# Mutating a minibinder against an S26 peptidase domain protein

The target, a peptidase S26 domain-containing protein from Actinomycetota: MATGQPGRRSPVRRFRVVEASMEPTLSPGDGVVAIRSRRARRGEIRVFEHPERPDFWLIKRVDHVRGDRFEAVSDNPGAGAVDSRVFGDVPIAGSYRVVWTVSAGR

The starting binder, 89 residues long: QNYAKYIKLFEKYTKKAKNPKLAKILRKAVKIIRKKEKGEDIEEEKKEVVEELNKLLEEMNEDDEDDLEIAAKLLVFFALDFDEDDEVQ

Predicted structure:
Amino acid sequence: MATGQPGRRSPVRRFRVVEASMEPTLSPGDGVVAIRSRRARRGEIRVFEHPERPDFWLIKRVDHVRGDRFEAVSDNPGAGAVDSRVFGDVPIAGSYRVVWTVSAGR
Amino acid sequence: QNYAKYIKLFEKYTKKAKNPKLAKILRKAVKIIRKKEKGEDIEEEKKEVVEELNKLLEEMNEDDEDDLEIAAKLLVFFALDFDEDDEVQ
Repeated sequence: MATGQPGRRSPVRRFRVVEASMEPTLSPGDGVVAIRSRRARRGEIRVFEHPERPDFWLIKRVDHVRGDRFEAVSDNPGAGAVDSRVFGDVPIAGSYRVVWTVSAGR
Repeated sequence: QNYAKYIKLFEKYTKKAKNPKLAKILRKAVKIIRKKEKGEDIEEEKKEVVEELNKLLEEMNEDDEDDLEIAAKLLVFFALDFDEDDEVQ
């Protein structure tokens, strides 16, 4: 594990996209930087831990925001439907708002 | 690389930053970018800035959202090896 990188508790984290669920917005190989944020708004992209699978992190678009939870949807209609249709609304607490993206050179 | 764009951005962020340690890191970042623009080797100074930034992030939380966005931009600019980062699906 590299020293000098933000830890899992850090309010700023970096992630590498490995699946196509957010295409065409994000593609496998893209990097994102995300901040822990309590204010979710429709249309932003968030990174969050799967509600039932520890250490399984997902990146999805925020659709409806309902109190302290949000509906997570994939941008890619052809990808598998591992989003709120399967696991329901996601707690805002502990999730990260994507604020910067770095393309893998498409 | 458009170094002038990033110099202006980080100078603006230096004025906006509420955390004085973050403002100090931003001033170092501007100096480093100016050195890189002149073709100087900045690898040691880059490592120092990233290390200072990661240490500061241990003190911050989501109540500092504007400063966290600034910090995120510094990480994008200085620490770009996502191959070692956590994966997301």

The site is a set of target strands and loops where arginines surround hydrophobic side chains. The binder lays its fourth helix across target V12, V33, I35 and W100, and its tail pairs as a short strand with target R16 and V18.

All structures and binding effects here come from a prediction model, not from laboratory measurement. Each trial mutates the running best binder, and its mutations carry forward only where stated.

## Trial 1: L68->Y, K73->L, D85->Q

In the fourth helix, L68 touches target P11, V12 and I35, and K73 touches target W100. Loop residue D85 contacts target R14 and F15. Is binding better after these mutations?

Result: No, it is predicted to be far worse. No reliable pose emerges. Tyrosine may be too bulky at 68, but that change is not isolated.

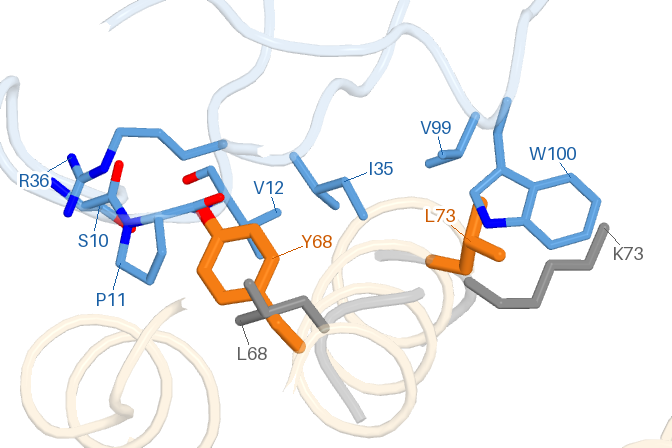
L68->Y and K73->L laid onto the earlier pose near target V12, I35 and W100, with old side chains gray, new ones orange and target residues blue. Throughout, dashed lines are the polar contacts of just the one model drawn; a bond that most other predictions lack is treated as absent in the text.

## Trial 2: E87->G

Strand residue E87 forms a salt bridge with target R16 and touches target V18. Does glycine bring stronger binding?

Result: No, predicted binding about matches the running best. Both contacts vanish, suggesting that they contribute little.

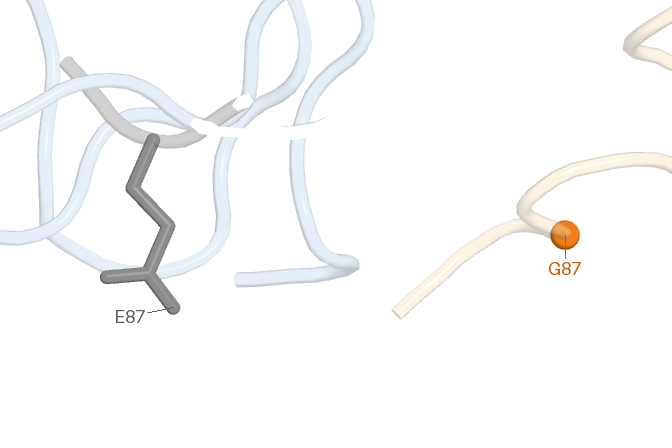
E87->G, with the old binder laid onto the new pose.

## Trial 3: F82->E

Loop residue F82 rests against target R14, G31, V33 and V102. How would glutamate change engagement?

Result: Modelled engagement is essentially unchanged. Glutamate only grazes target R14, so the ring seems less important than its contacts imply.

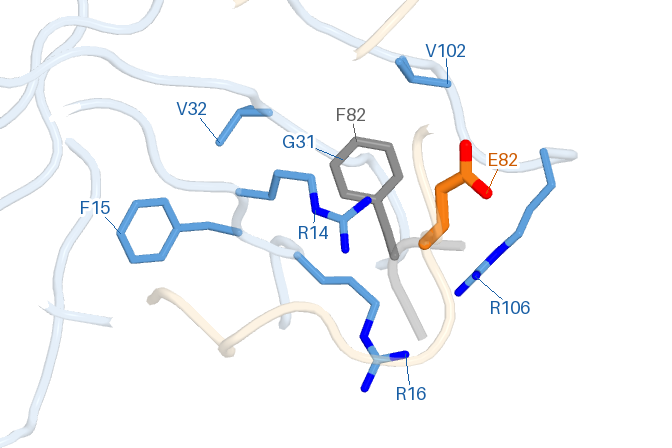
F82->E near target R14, G31 and V102.

## Trial 4: E65->K

E65, in the fourth helix, touches target I35, hydrogen-bonds to target S37 and pairs with target R97. How should the lysine variant rank?

Result: Far below the running best in predicted binding. The model finds no convincing placement, probably because a positive charge now faces arginine.

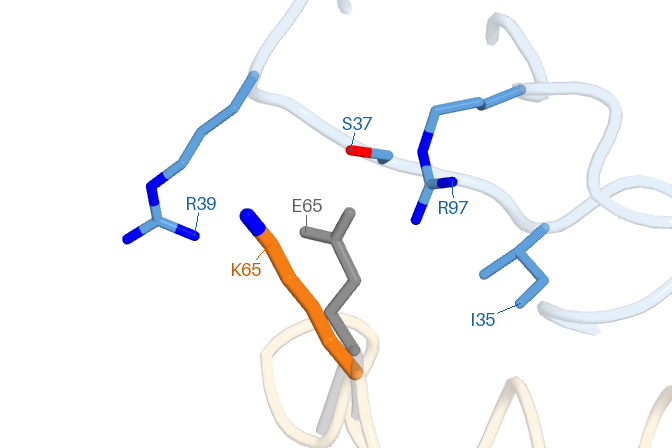
E65->K near target I35, S37, R39 and R97.

## Trial 5: D85->A

D85 lies against target R14 and F15, forming a salt bridge with the arginine. How does alanine alter the interaction?

Result: The predicted interaction is enhanced, and D85->A carries forward. Alanine still touches both residues, and binder D81 gains a backbone hydrogen bond to target R14. Removing one charge may help this acidic loop settle, outweighing the lost bridge.

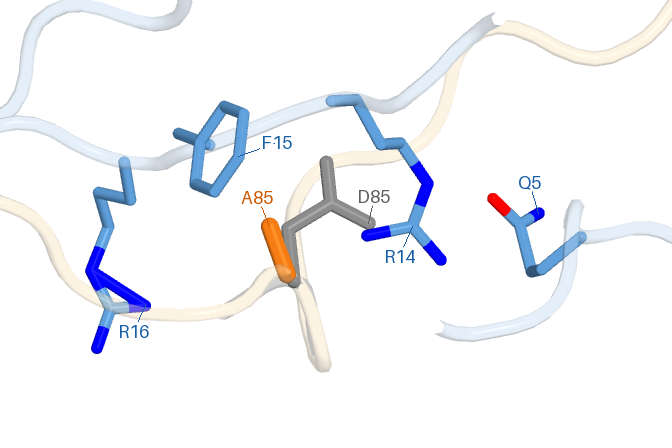
D85->A near target R14, F15 and R16.

## Trial 6: V88->L, Q89->Y

Strand residue V88 nestles among target F15, V17, V47, W57, L58 and I59, while terminal Q89 touches target V18, E19 and F56. Is this pair an improvement or a regression?

Result: Neither, as predicted binding is on par. The strand pairing survives and Y89 adds a backbone hydrogen bond to target K60, but binder E87 loses its salt bridge. The larger side chains apparently fit without net benefit.

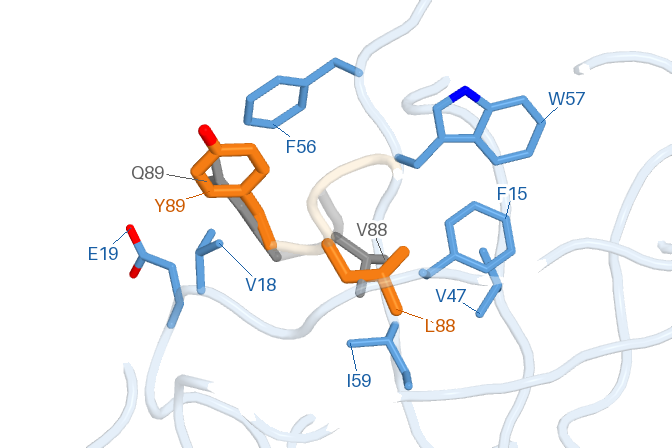
V88->L and Q89->Y near target F15, F56, W57 and I59.

## Trial 7: V50->I

V50, in the third helix, has no lasting target contact. Is binding better with isoleucine?

Result: No, it is predicted to be about the same. Isoleucine reaches target G4, which offers little surface to bury.

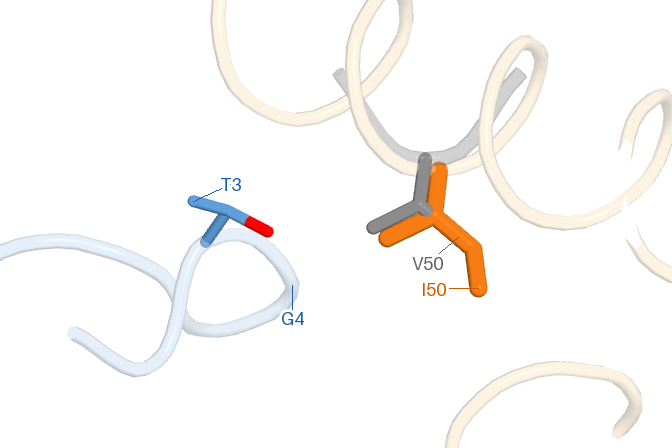
V50->I near target T3 and G4.

## Trial 8: E62->K, E84->A

Both sit in loops, where E62 forms salt bridges with target R36 and R38, and E84 brushes target R14. Do these mutations strengthen binding?

Result: No, predicted binding weakens. K62 loses both bridges and merely skims target R9 and P11, while A84 keeps its light contact. Charge reversal is the likelier cause, though it is not tested alone.

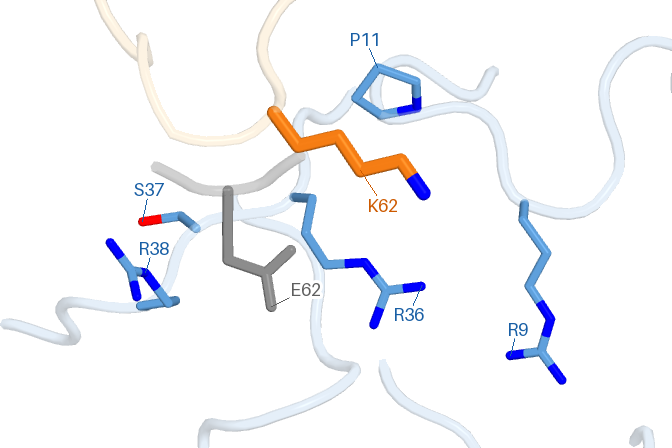
E62->K with target R9, P11, R36 and R38.

## Trial 9: D81->A

Loop residue D81 makes a backbone hydrogen bond to target R14. How would alanine change engagement?

Result: It greatly weakens modelled engagement. The bond persists, binder L80 gains contact with target R14, and binder L75 leaves target V12. These shifts hardly explain so large a drop; perhaps aspartate helps shape the loop.

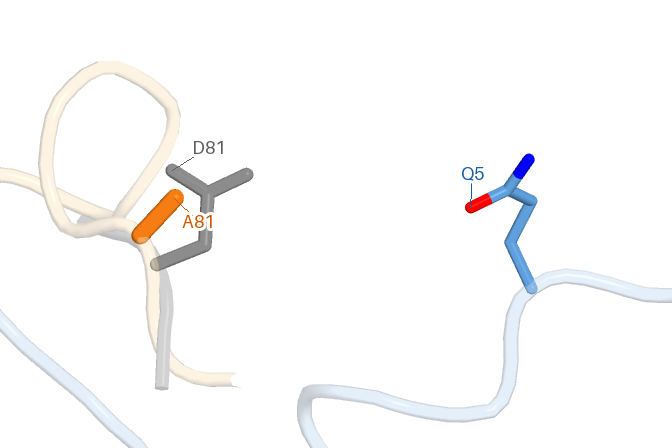
D81->A near target Q5.

## Trial 10: N54->Q, K73->V

In the running best, third-helix N54 has no consistent target contact, and K73 leans on target W100. Where should this variant rank?

Result: About level in predicted binding. Q54 finds no partner and V73 scarcely reaches the tryptophan, suggesting that close packing at 73 is optional.

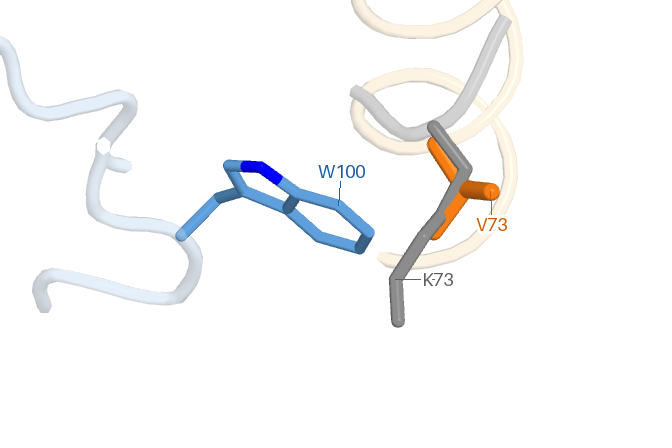
K73->V beside target W100.

## Trial 11: E62->D, F82->M, D86->L

E62 pairs with target R36 and R38, and F82 covers the patch around target V33. Strand residue D86 forms a salt bridge with target R13. How do these substitutions alter the interaction?

Result: The predicted interaction is diminished. D62 keeps both bridges, M82 loses most packing, and L86 trades its bridge for contact with target W57. Binder E87 also loses its bridge. Since F82->E is tolerated, losing the acid at 86 is a plausible but unproven cause.

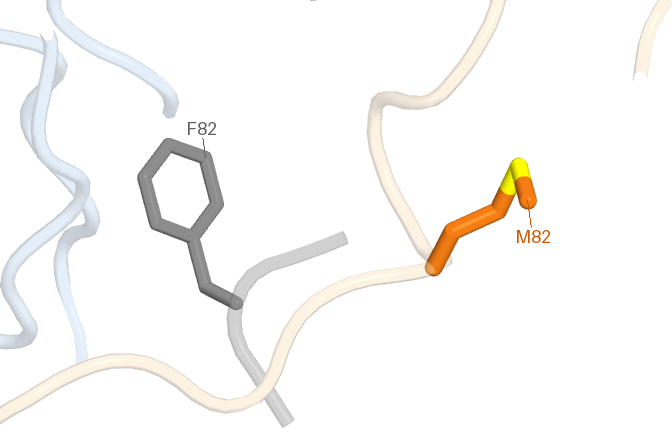
F82->M, with the old binder laid onto the new pose.

## Trial 12: L57->I, E58->K, L80->P

In the third helix, L57 touches target P11 and V12, while E58 has no regular target partner. Loop residue L80 grazes target V33 and V102. Is this variant an improvement or a regression?

Result: A predicted improvement, and all three carry forward. I57 keeps its contacts, binder K58 and M60 gain backbone hydrogen bonds to target R8, and P80 brushes target R14. The new bonds or a proline-stiffened loop could help, but the credit cannot be divided.

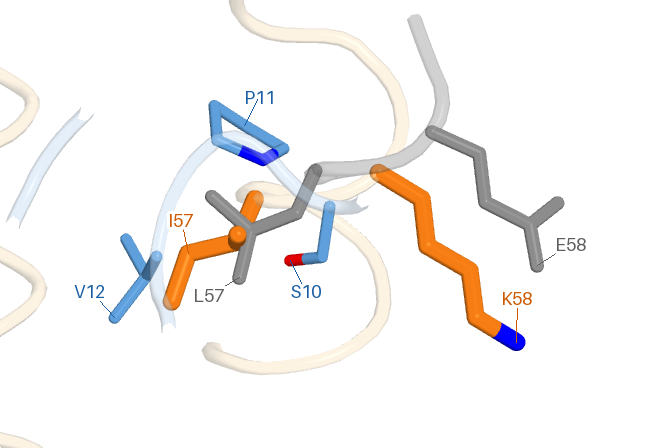
L57->I and E58->K near target S10, P11 and V12.

## Trial 13: K73->I, E87->Q

K73 now touches target V99 and W100, and E87 pairs with target R16. Is binding better after both mutations?

Result: No, predicted binding is essentially unchanged. I73 still meets target W100, and Q87 touches target V18 without the salt bridge, which again looks dispensable.

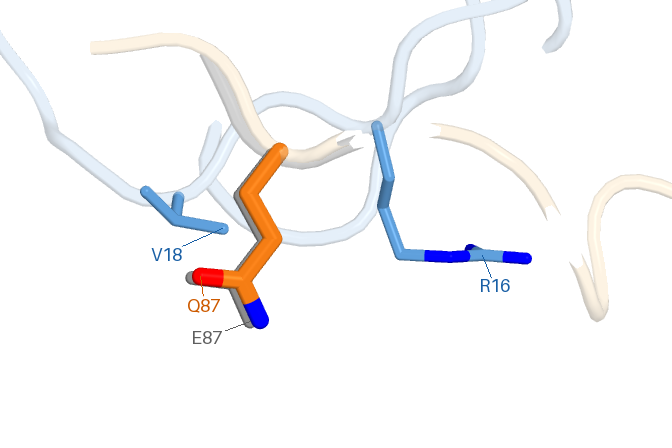
E87->Q near target R16 and V18.

## Trial 14: D86->E

D86 pairs with target R13, touches target F15 and bonds to the backbone of target R16. Does glutamate bring stronger binding?

Result: No, computed binding roughly matches the running best. E86 keeps these contacts and adds a backbone bond to target R14. Either acid seems to serve.

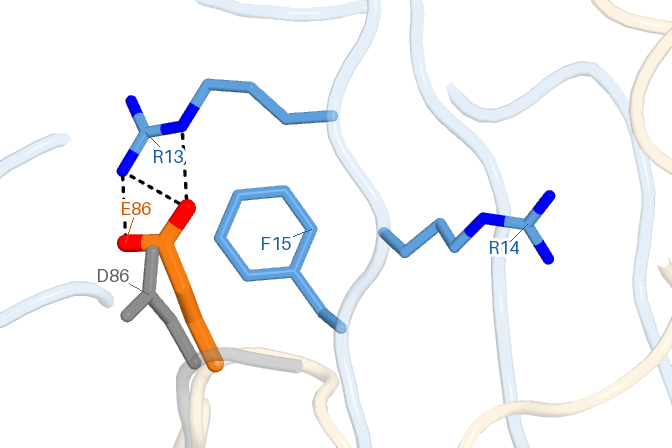
D86->E near target R13, R14 and F15.

## Trial 15: V76->G, A79->I

V76, in the fourth helix, touches target V33, and loop residue A79 makes a backbone hydrogen bond to target R14. How would these mutations change engagement?

Result: They strengthen modelled engagement, and both carry forward. The new residues make only faint contact, but binder L75, F77 and E65 gain packing against target R14, W100 and I35 respectively. The pair may let the helix settle more snugly.

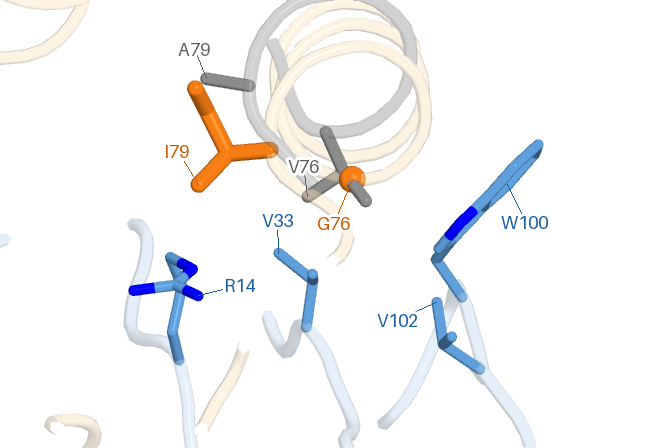
V76->G and A79->I near target R14, V33, W100 and V102.

## Trial 16: K73->H, L75->P

K73 rests on target V99 and W100, and L75, in the same helix, on target R14. How should this variant rank?

Result: Below the running best in predicted binding. H73 still touches target W100, but P75 makes only glancing contacts, and binder A72 and F77 lose their packing. Proline, which lacks a backbone NH, probably distorts the helix, although histidine may contribute.

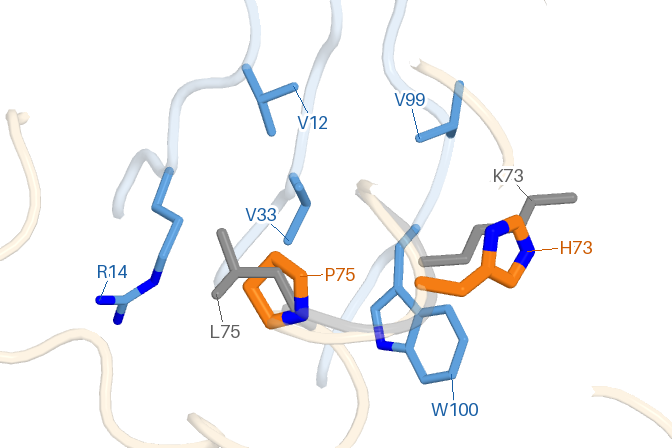
K73->H and L75->P near target R14, V33 and W100.

## Trial 17: I79->E, D83->S

In the loop, I79 skims target R14 and D83 makes a backbone hydrogen bond to target R16. How do these substitutions alter the interaction?

Result: They leave the predicted interaction much as it is. E79 gains a backbone bond to target R14 and S83 keeps the one to target R16, while binder E62 loses its bridge to target R38. Such backbone bonds can often survive a change of side chain.

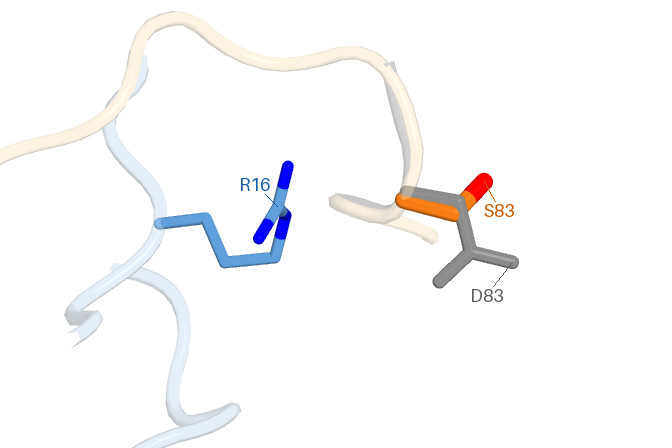
D83->S beside target R16.

## Trial 18: E65->K, P80->L

E65 now forms salt bridges with target R39 and R97, while P80 just reaches target V102. Is this variant an improvement or a regression?

Result: A predicted regression. K65 puts a positive charge near target R39, binder D66 loses its bridge to that arginine, and binder D81 and D83 lose their backbone bonds to the target. Repulsion fits trial 4, though removing proline may also matter.

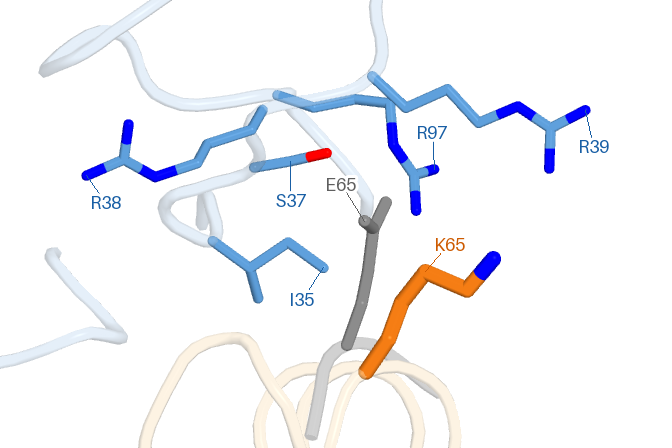
E65->K near target S37, R38, R39 and R97.

## The final design

The overall best comes from trial 15 and carries L57->I, E58->K, V76->G, A79->I, L80->P and D85->A. It is predicted to bind far better than the start, with a confidently modelled interface.

Its sequence: QNYAKYIKLFEKYTKKAKNPKLAKILRKAVKIIRKKEKGEDIEEEKKEVVEELNKLIKEMNEDDEDDLEIAAKLLGFFIPDFDEADEVQ

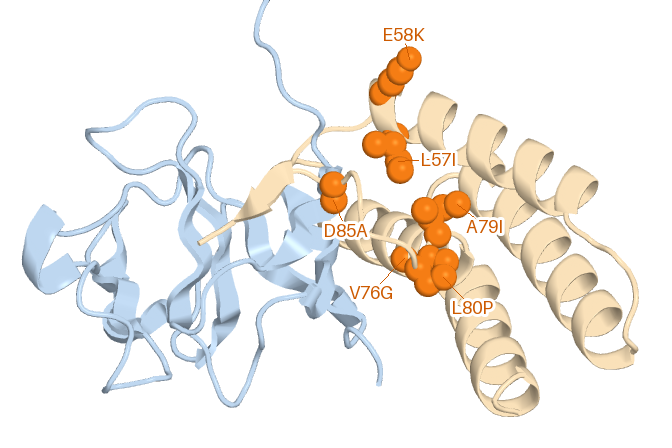
The final complex, with the target pale blue, the binder pale orange and side chains that differ from the start as orange spheres.

## What this target wants from a binder

The predictions favor acids facing target R36, R38, R39 and R97. The clearest case is binder E65, with weaker evidence for E62. Binder D63, D66 and E69 also form salt bridges there but are untested. Either acid suits binder position 86, opposite target R13.

The favored designs pair their tail with the target strand and place valine or leucine at binder position 88. Binder I57, L68 and A72 provide hydrophobic cover for target P11, V12 and I35, and binder F77 meets target W100. In and around the binder's last loop, the predictions favor aspartate at 81, alanine at 85, and G76 together with I79. Positions 73, 82 and 87 accept some very different side chains.

The predictions argue against lysine at 65 and alanine at 81. Less certainly, because these mutations come in combinations, they also argue against lysine at 62, tyrosine at 68, proline at 75 and leucine at 86.